User: How can a small helical binder cover a greasy patch while satisfying the charged side chains around its rim? The target is anthocyanidin 3-O-glucosyltransferase from a flowering plant, possibly just one domain of it, and the binder has 74 residues.

Target sequence: MSHFLKEVVEADANSWGVIINSFEELEKDHVPSLESFYMNGARTWCLGPLFLYEKMEEGLEKSFSQNQDHSVSAQWLNEQSTPDSVIYVSFGTQADVSDSQLDEVAFGLEESGFPFLWAVRSKTWSLPSGMEERIKNRGLIVSEWVDQRQILSHHAVGGFLSHCGWNSVLESVVAGVPILAWPMIADQYLNAKLIVNGAGAGISVGRVRNDQGSETLVSRQSIAEGVEELMGGQEGRSARERAEALGTVARTAVQKGGSSHDTLNKFIDQLRRC

Starting binder: PSEEFEKRLERIIAHLEKLKKNYEKGEPDEEKLQAAVILVIQVIFKPPYEDNPKVKEIIKLLKQILKIDKKLRQ

Reply: It has to match both shape and charge. Binder helix 2 lays Val37, Ile38, Ile41 and Phe45 across a patch that includes target Ile19, Leu50, Tyr53, Phe267 and Ile268. At the rim, binder Glu30 and Asp69 form salt bridges with target Arg272. Every structure and effect on binding described here comes from computation, not experiment.

User: Classify the effect of the binder edits p.Arg11Leu, p.Glu30Leu, p.Phe45Leu and p.Asp69Asn on affinity: enhancing, neutral or detrimental?

Reply: Strongly detrimental, by prediction. This candidate has no reliable bound structure, so only the old contacts offer clues. It removes both acids that pair with target Arg272 and shrinks Phe45, which lies against target Phe4, Lys6, Ile19, Asn21 and Leu50. Either loss could matter. The starting design remains the current lead.

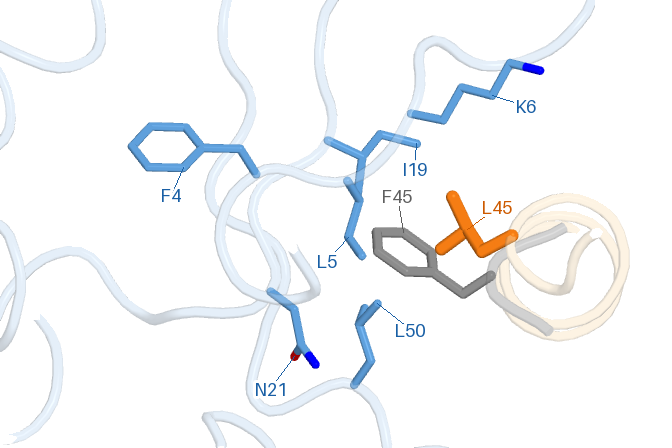
The p.Phe45Leu site near target Lys6, Ile19 and Leu50, with the old side chain gray, the new one orange and target residues blue. Each close-up shows one of several predicted models, with close polar atoms joined by dashes; a bond that most other predictions lack is treated as absent in the text.

User: If we make p.Arg11Gln, p.Leu33Met, p.Ile38His and p.Arg73Lys, do we lose affinity?

Reply: Yes, predicted affinity falls, so these edits are dropped. Met33 keeps the contact with target Ile268, but Lys73 loses the packing against target Arg272 while staying near its like charge. His38 still meets target Tyr53 and Leu264 and adds a hydrogen bond to the tyrosine, which may not repay the cost of burying a polar ring.

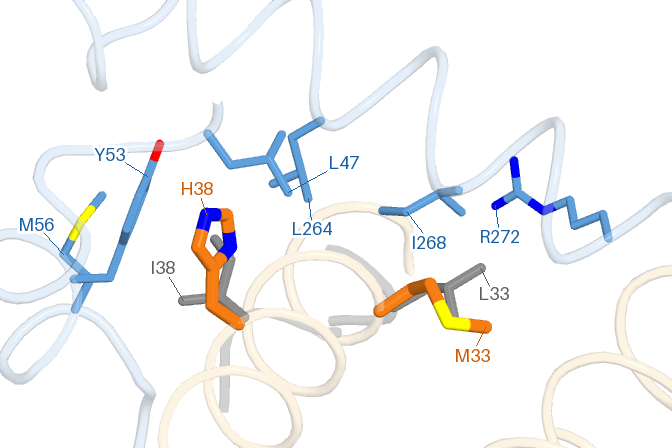
Edits p.Ile38His and p.Leu33Met, with target Tyr53, Leu264 and Ile268.

User: Do p.His15Tyr, p.Glu30Gln and p.Ile44Met weaken or strengthen binding?

Reply: Neither; modelled binding is steady, and the current lead stays. Tyr15 reaches target Leu60, and Gln30 replaces a salt bridge with hydrogen bonds to target Asn265 and Arg272. Met44 holds target Val8 but leaves Lys6, while binder Ile41 and Gln42 lose target Leu50. Gains and losses may cancel.

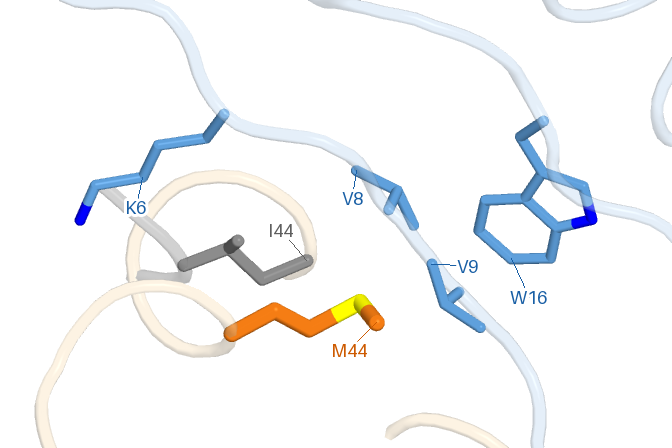
Edit p.Ile44Met, with target Lys6, Val8 and Trp16.

User: Do p.Leu33Tyr, p.Ile44Met and p.Tyr49His favour binding or disfavour it?

Reply: They heavily disfavour it in the prediction and are not kept. Tyr33 extends beyond target Ile268 to Arg272, Met44 leaves target Lys6 and Val8, and position 49 has no lasting contact either way. The binder shifts, perhaps to accommodate the bulkier tyrosine.

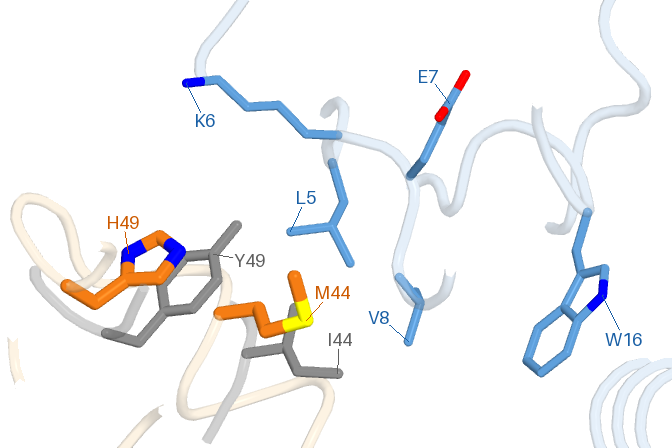
Edits p.Ile44Met and p.Tyr49His, with target Leu5, Lys6 and Val8.

User: How would you classify p.Glu4Gln, p.Val37Leu, p.Ile38Val and p.Leu66Phe: enhancing, neutral or detrimental?

Reply: Detrimental to computed affinity, so the current lead stands. Leu37 adds target Leu264 and Leu271 to its neighbours, Phe66 adds target Ile268 and Arg272, and Val38 keeps the isoleucine's partners. These contacts don't explain the decline; touching more residues need not mean fitting better.

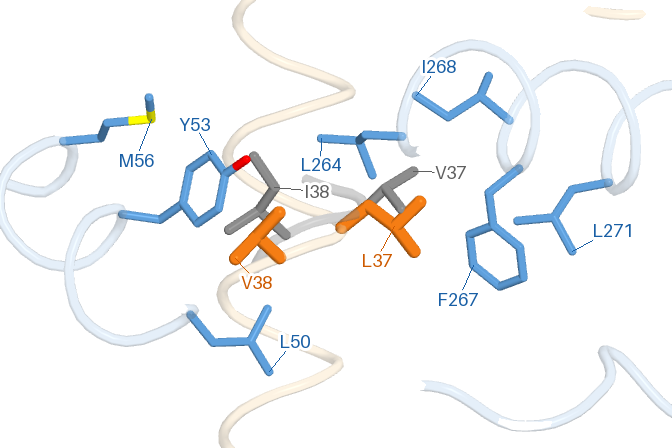
Edits p.Val37Leu and p.Ile38Val, with target Tyr53, Leu264, Phe267 and Leu271.

User: With p.Ile38Val, p.Leu39Ala and p.Asp69Ile, do we lose affinity?

Reply: Yes, expected affinity falls sharply, and the candidate is set aside. Ala39 only grazes target Glu57, where leucine packed, and Ile69 touches target Arg272 without balancing its charge. The binder moves, also losing the salt bridge from its Glu30 and the hydrogen bond from its Gln42. Reduced bulk and lost charge pairing may both contribute.

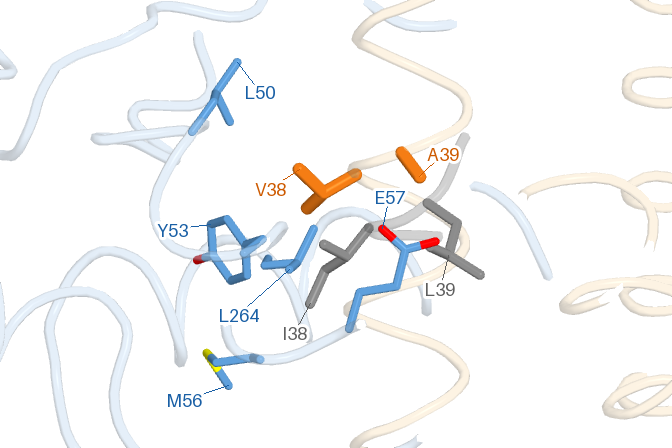
Edits p.Ile38Val and p.Leu39Ala, with target Leu50, Tyr53, Glu57 and Leu264.

User: Do p.Arg8His, p.Ala35Met, p.Gln42Met and p.Pro48Tyr weaken or strengthen binding?

Reply: They strengthen predicted binding, and this candidate becomes the current lead. Met35 reaches target Met56, which alanine did not. His8 trades a salt bridge with target Glu57 for a hydrogen bond and packing, and binder Arg11 now pairs with target Glu61. Met42 gives up the hydrogen bond to the backbone of target Leu50 for glancing contacts, while Tyr48 finds no stable partner. Added nonpolar coverage plausibly helps, but no single edit can take the credit.

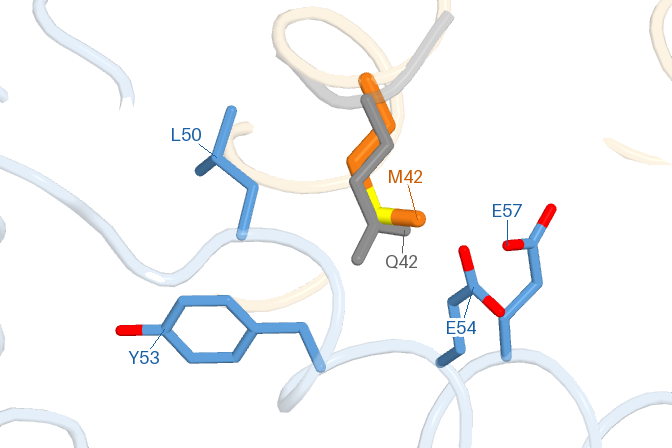
Edit p.Gln42Met, with target Leu50, Tyr53, Glu54 and Glu57.

User: Do p.Phe45His, p.Lys63Met and p.Leu66Phe favour binding or disfavour it?

Reply: Neither, it seems from the modelling, so they aren't adopted. His45 leaves the patch around target Ile19 and Leu50 for Leu5. Met63 exchanges a salt bridge with target Glu10 for contact with Trp16, and Phe66 spreads from target Leu271 onto Ile268 and Arg272. The new packing may offset the losses.

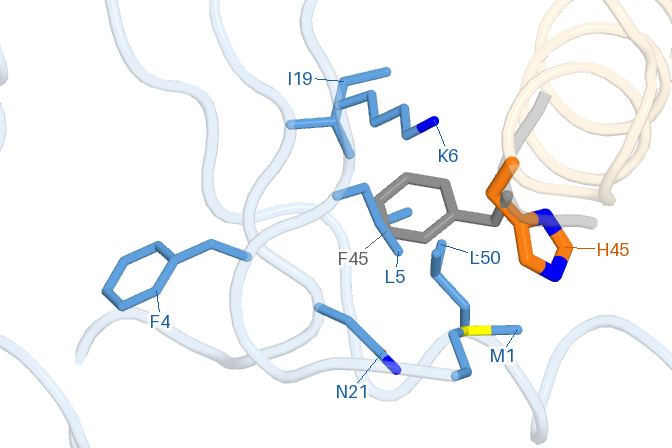
Edit p.Phe45His, with target Leu5, Lys6, Ile19 and Leu50.

User: Classify p.Arg11Lys, p.Gln34Glu and p.Met35Leu: enhancing, neutral or detrimental?

Reply: Neutral for predicted affinity, leaving the current lead in place. Lys11 loses the salt bridge to target Glu61, and Leu35 scarcely reaches target Met56. Glu34 hydrogen-bonds to target His261 instead of Asn265, which might compensate.

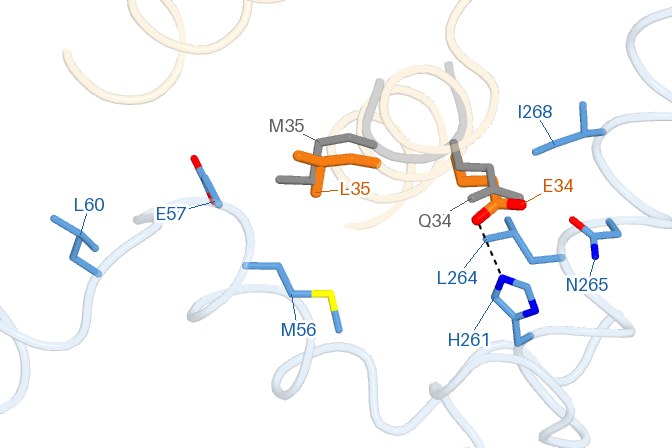
Edits p.Gln34Glu and p.Met35Leu, with target Met56, His261 and Asn265.

User: If we make p.His8Asn, p.Ile59Arg and p.Lys63Arg, do we lose affinity?

Reply: Yes, computed affinity drops, and none is carried forward. Arg63 preserves the salt bridge to target Glu10, but Asn8 lets go of target Glu57 and Arg59 loses a faint contact with target Trp16. Binder Arg11 and Leu39 also part from target Glu61 and Glu57 respectively, suggesting a looser hold on that acidic edge.

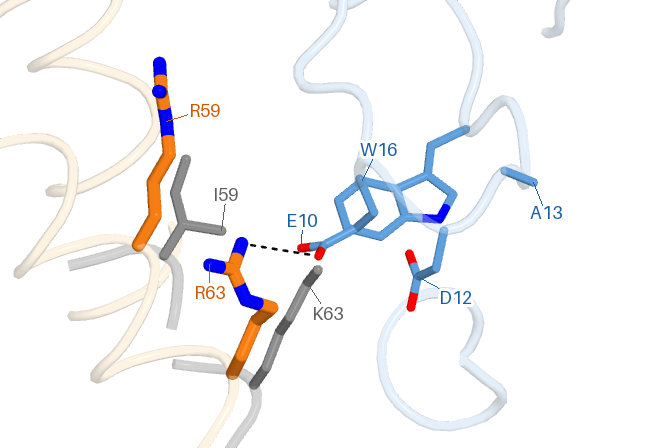
Edits p.Lys63Arg and p.Ile59Arg, with target Glu10, Asp12 and Trp16.

User: Do p.Ile41Gln, p.Leu62Thr and p.Asp69Arg weaken or strengthen binding?

Reply: They greatly weaken modelled binding and are discarded. No dependable bound arrangement emerges. Ile41 had nestled among target Ile19, Leu50 and Phe267, where an amide would probably lack hydrogen-bond partners, and Arg69 would put a positive charge beside target Arg272. Leu62 had only brushed target Trp16, making it a less obvious suspect.

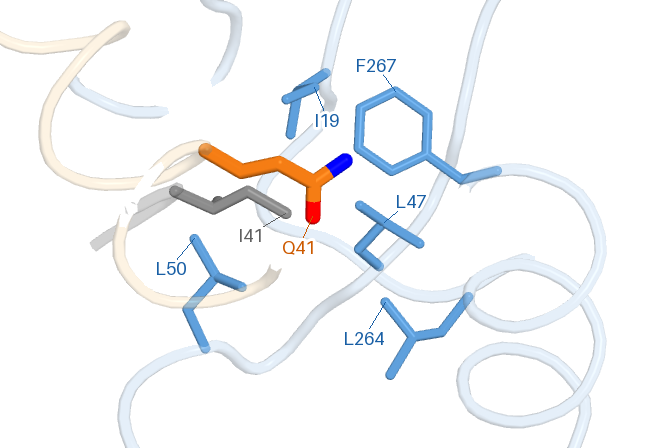
Edit p.Ile41Gln laid onto the current lead's pose, with target Ile19, Leu50 and Phe267.

User: Do p.His15Tyr, p.Gln34Glu and p.Phe45Met favour binding or disfavour it?

Reply: They favour it in the prediction, making this candidate the current lead. Tyr15 rests on target Leu60, which histidine only skimmed, and Glu34 switches its hydrogen bond from target Asn265 to His261. Flexible, nonpolar Met45 retains target Lys6, Ile19 and Leu50, though not Asn21. Binder Val40 and Ile44 also gain target Trp16. Both Tyr15 and Glu34 appear in earlier neutral candidates, so the benefit could come from Met45 or from the combination.

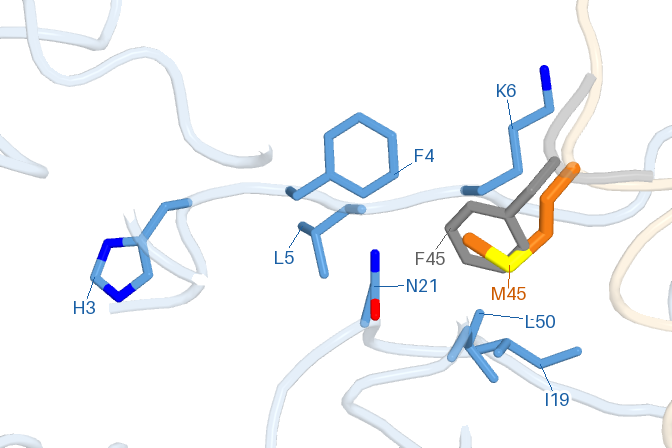
Edit p.Phe45Met, with target Lys6, Ile19, Asn21 and Leu50.

User: Are p.Lys7Arg, p.Leu39Ala, p.Lys70His and p.Arg73Gln enhancing, neutral or detrimental?

Reply: Neutral for expected affinity, so the current lead is unchanged. Ala39 surrenders packing against target Glu57 and Leu60, and position 7 stays out of contact. His70 settles against target Arg272 while Gln73 removes a like charge beside it, possibly making up the difference.

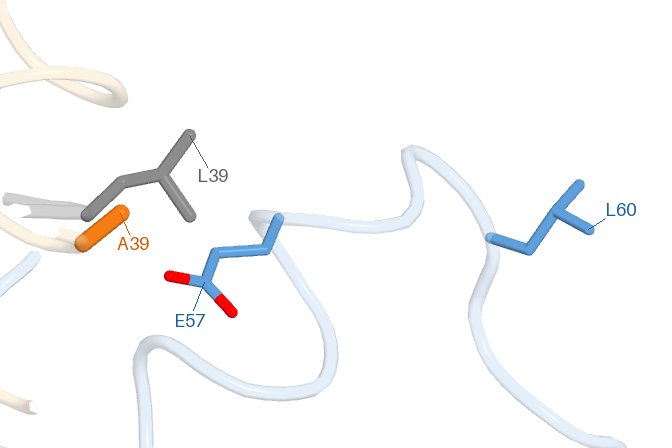
Edit p.Leu39Ala, with target Glu57 and Leu60.

User: With p.Met35Asn, p.Met42Ala, p.Tyr49Pro and p.Arg73Tyr, do we lose affinity?

Reply: Yes, predicted affinity falls steeply, and the edits are rejected. Asn35 hardly meets target Met56, and Ala42 cannot reach target Tyr53 and Glu54, which Met42 covers in the current lead. Pro49 loses target Val9, and Tyr73 only grazes target Arg272. The combined loss of packing is a likely cause.

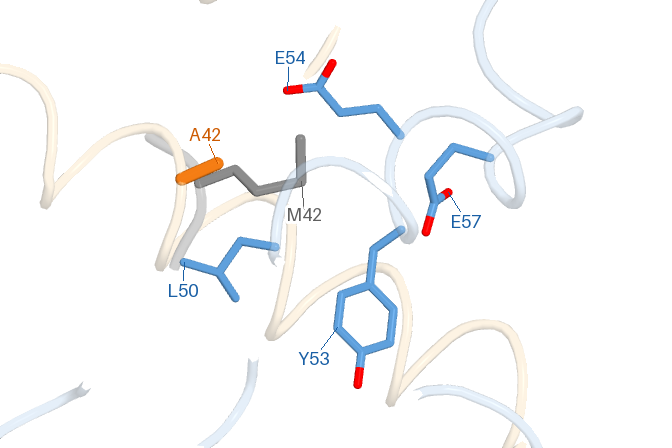
Edit p.Met42Ala, with target Leu50, Tyr53, Glu54 and Glu57.

User: Which design comes out best overall?

Reply: The current lead, which is predicted to bind better than the start. It carries p.Arg8His, p.His15Tyr, p.Gln34Glu, p.Ala35Met, p.Gln42Met, p.Phe45Met and p.Pro48Tyr.

Final binder: PSEEFEKHLERIIAYLEKLKKNYEKGEPDEEKLEMAVILVIMVIMKPYYEDNPKVKEIIKLLKQILKIDKKLRQ

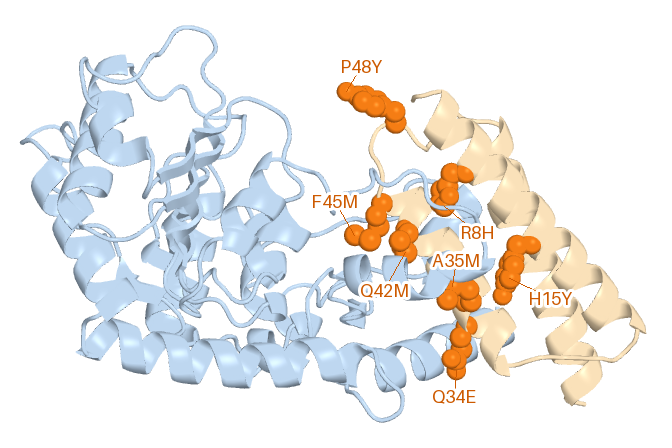
The whole final complex, with the target pale blue, the binder pale orange and side chains that differ from the start as orange spheres.

User: What does this target want from a binder?

Reply: The predictions favour a nonpolar face on binder helix 2. Val37 and Ile38 cover target Phe267, Ile268, Tyr53 and Leu264, while Ile41 and Met45 cover target Ile19 and Leu50. Long side chains widen that face: binder Met35 reaches target Met56, Met42 reaches target Tyr53, and Tyr15 on helix 1 reaches target Leu60.

At the rim, they favour acids at binder positions 30 and 69 facing target Arg272, a hydrogen-bonding group at 34 near target His261, and partners such as binder His8 and Arg11 for the target's Glu57 and Glu61 edge.

They argue against polar side chains at binder positions 38 and 41, trimming 35 and 42 together, and replacing Asp69, since every candidate lacking it fares far worse. Because the edits come in groups, each of these preferences remains an inference.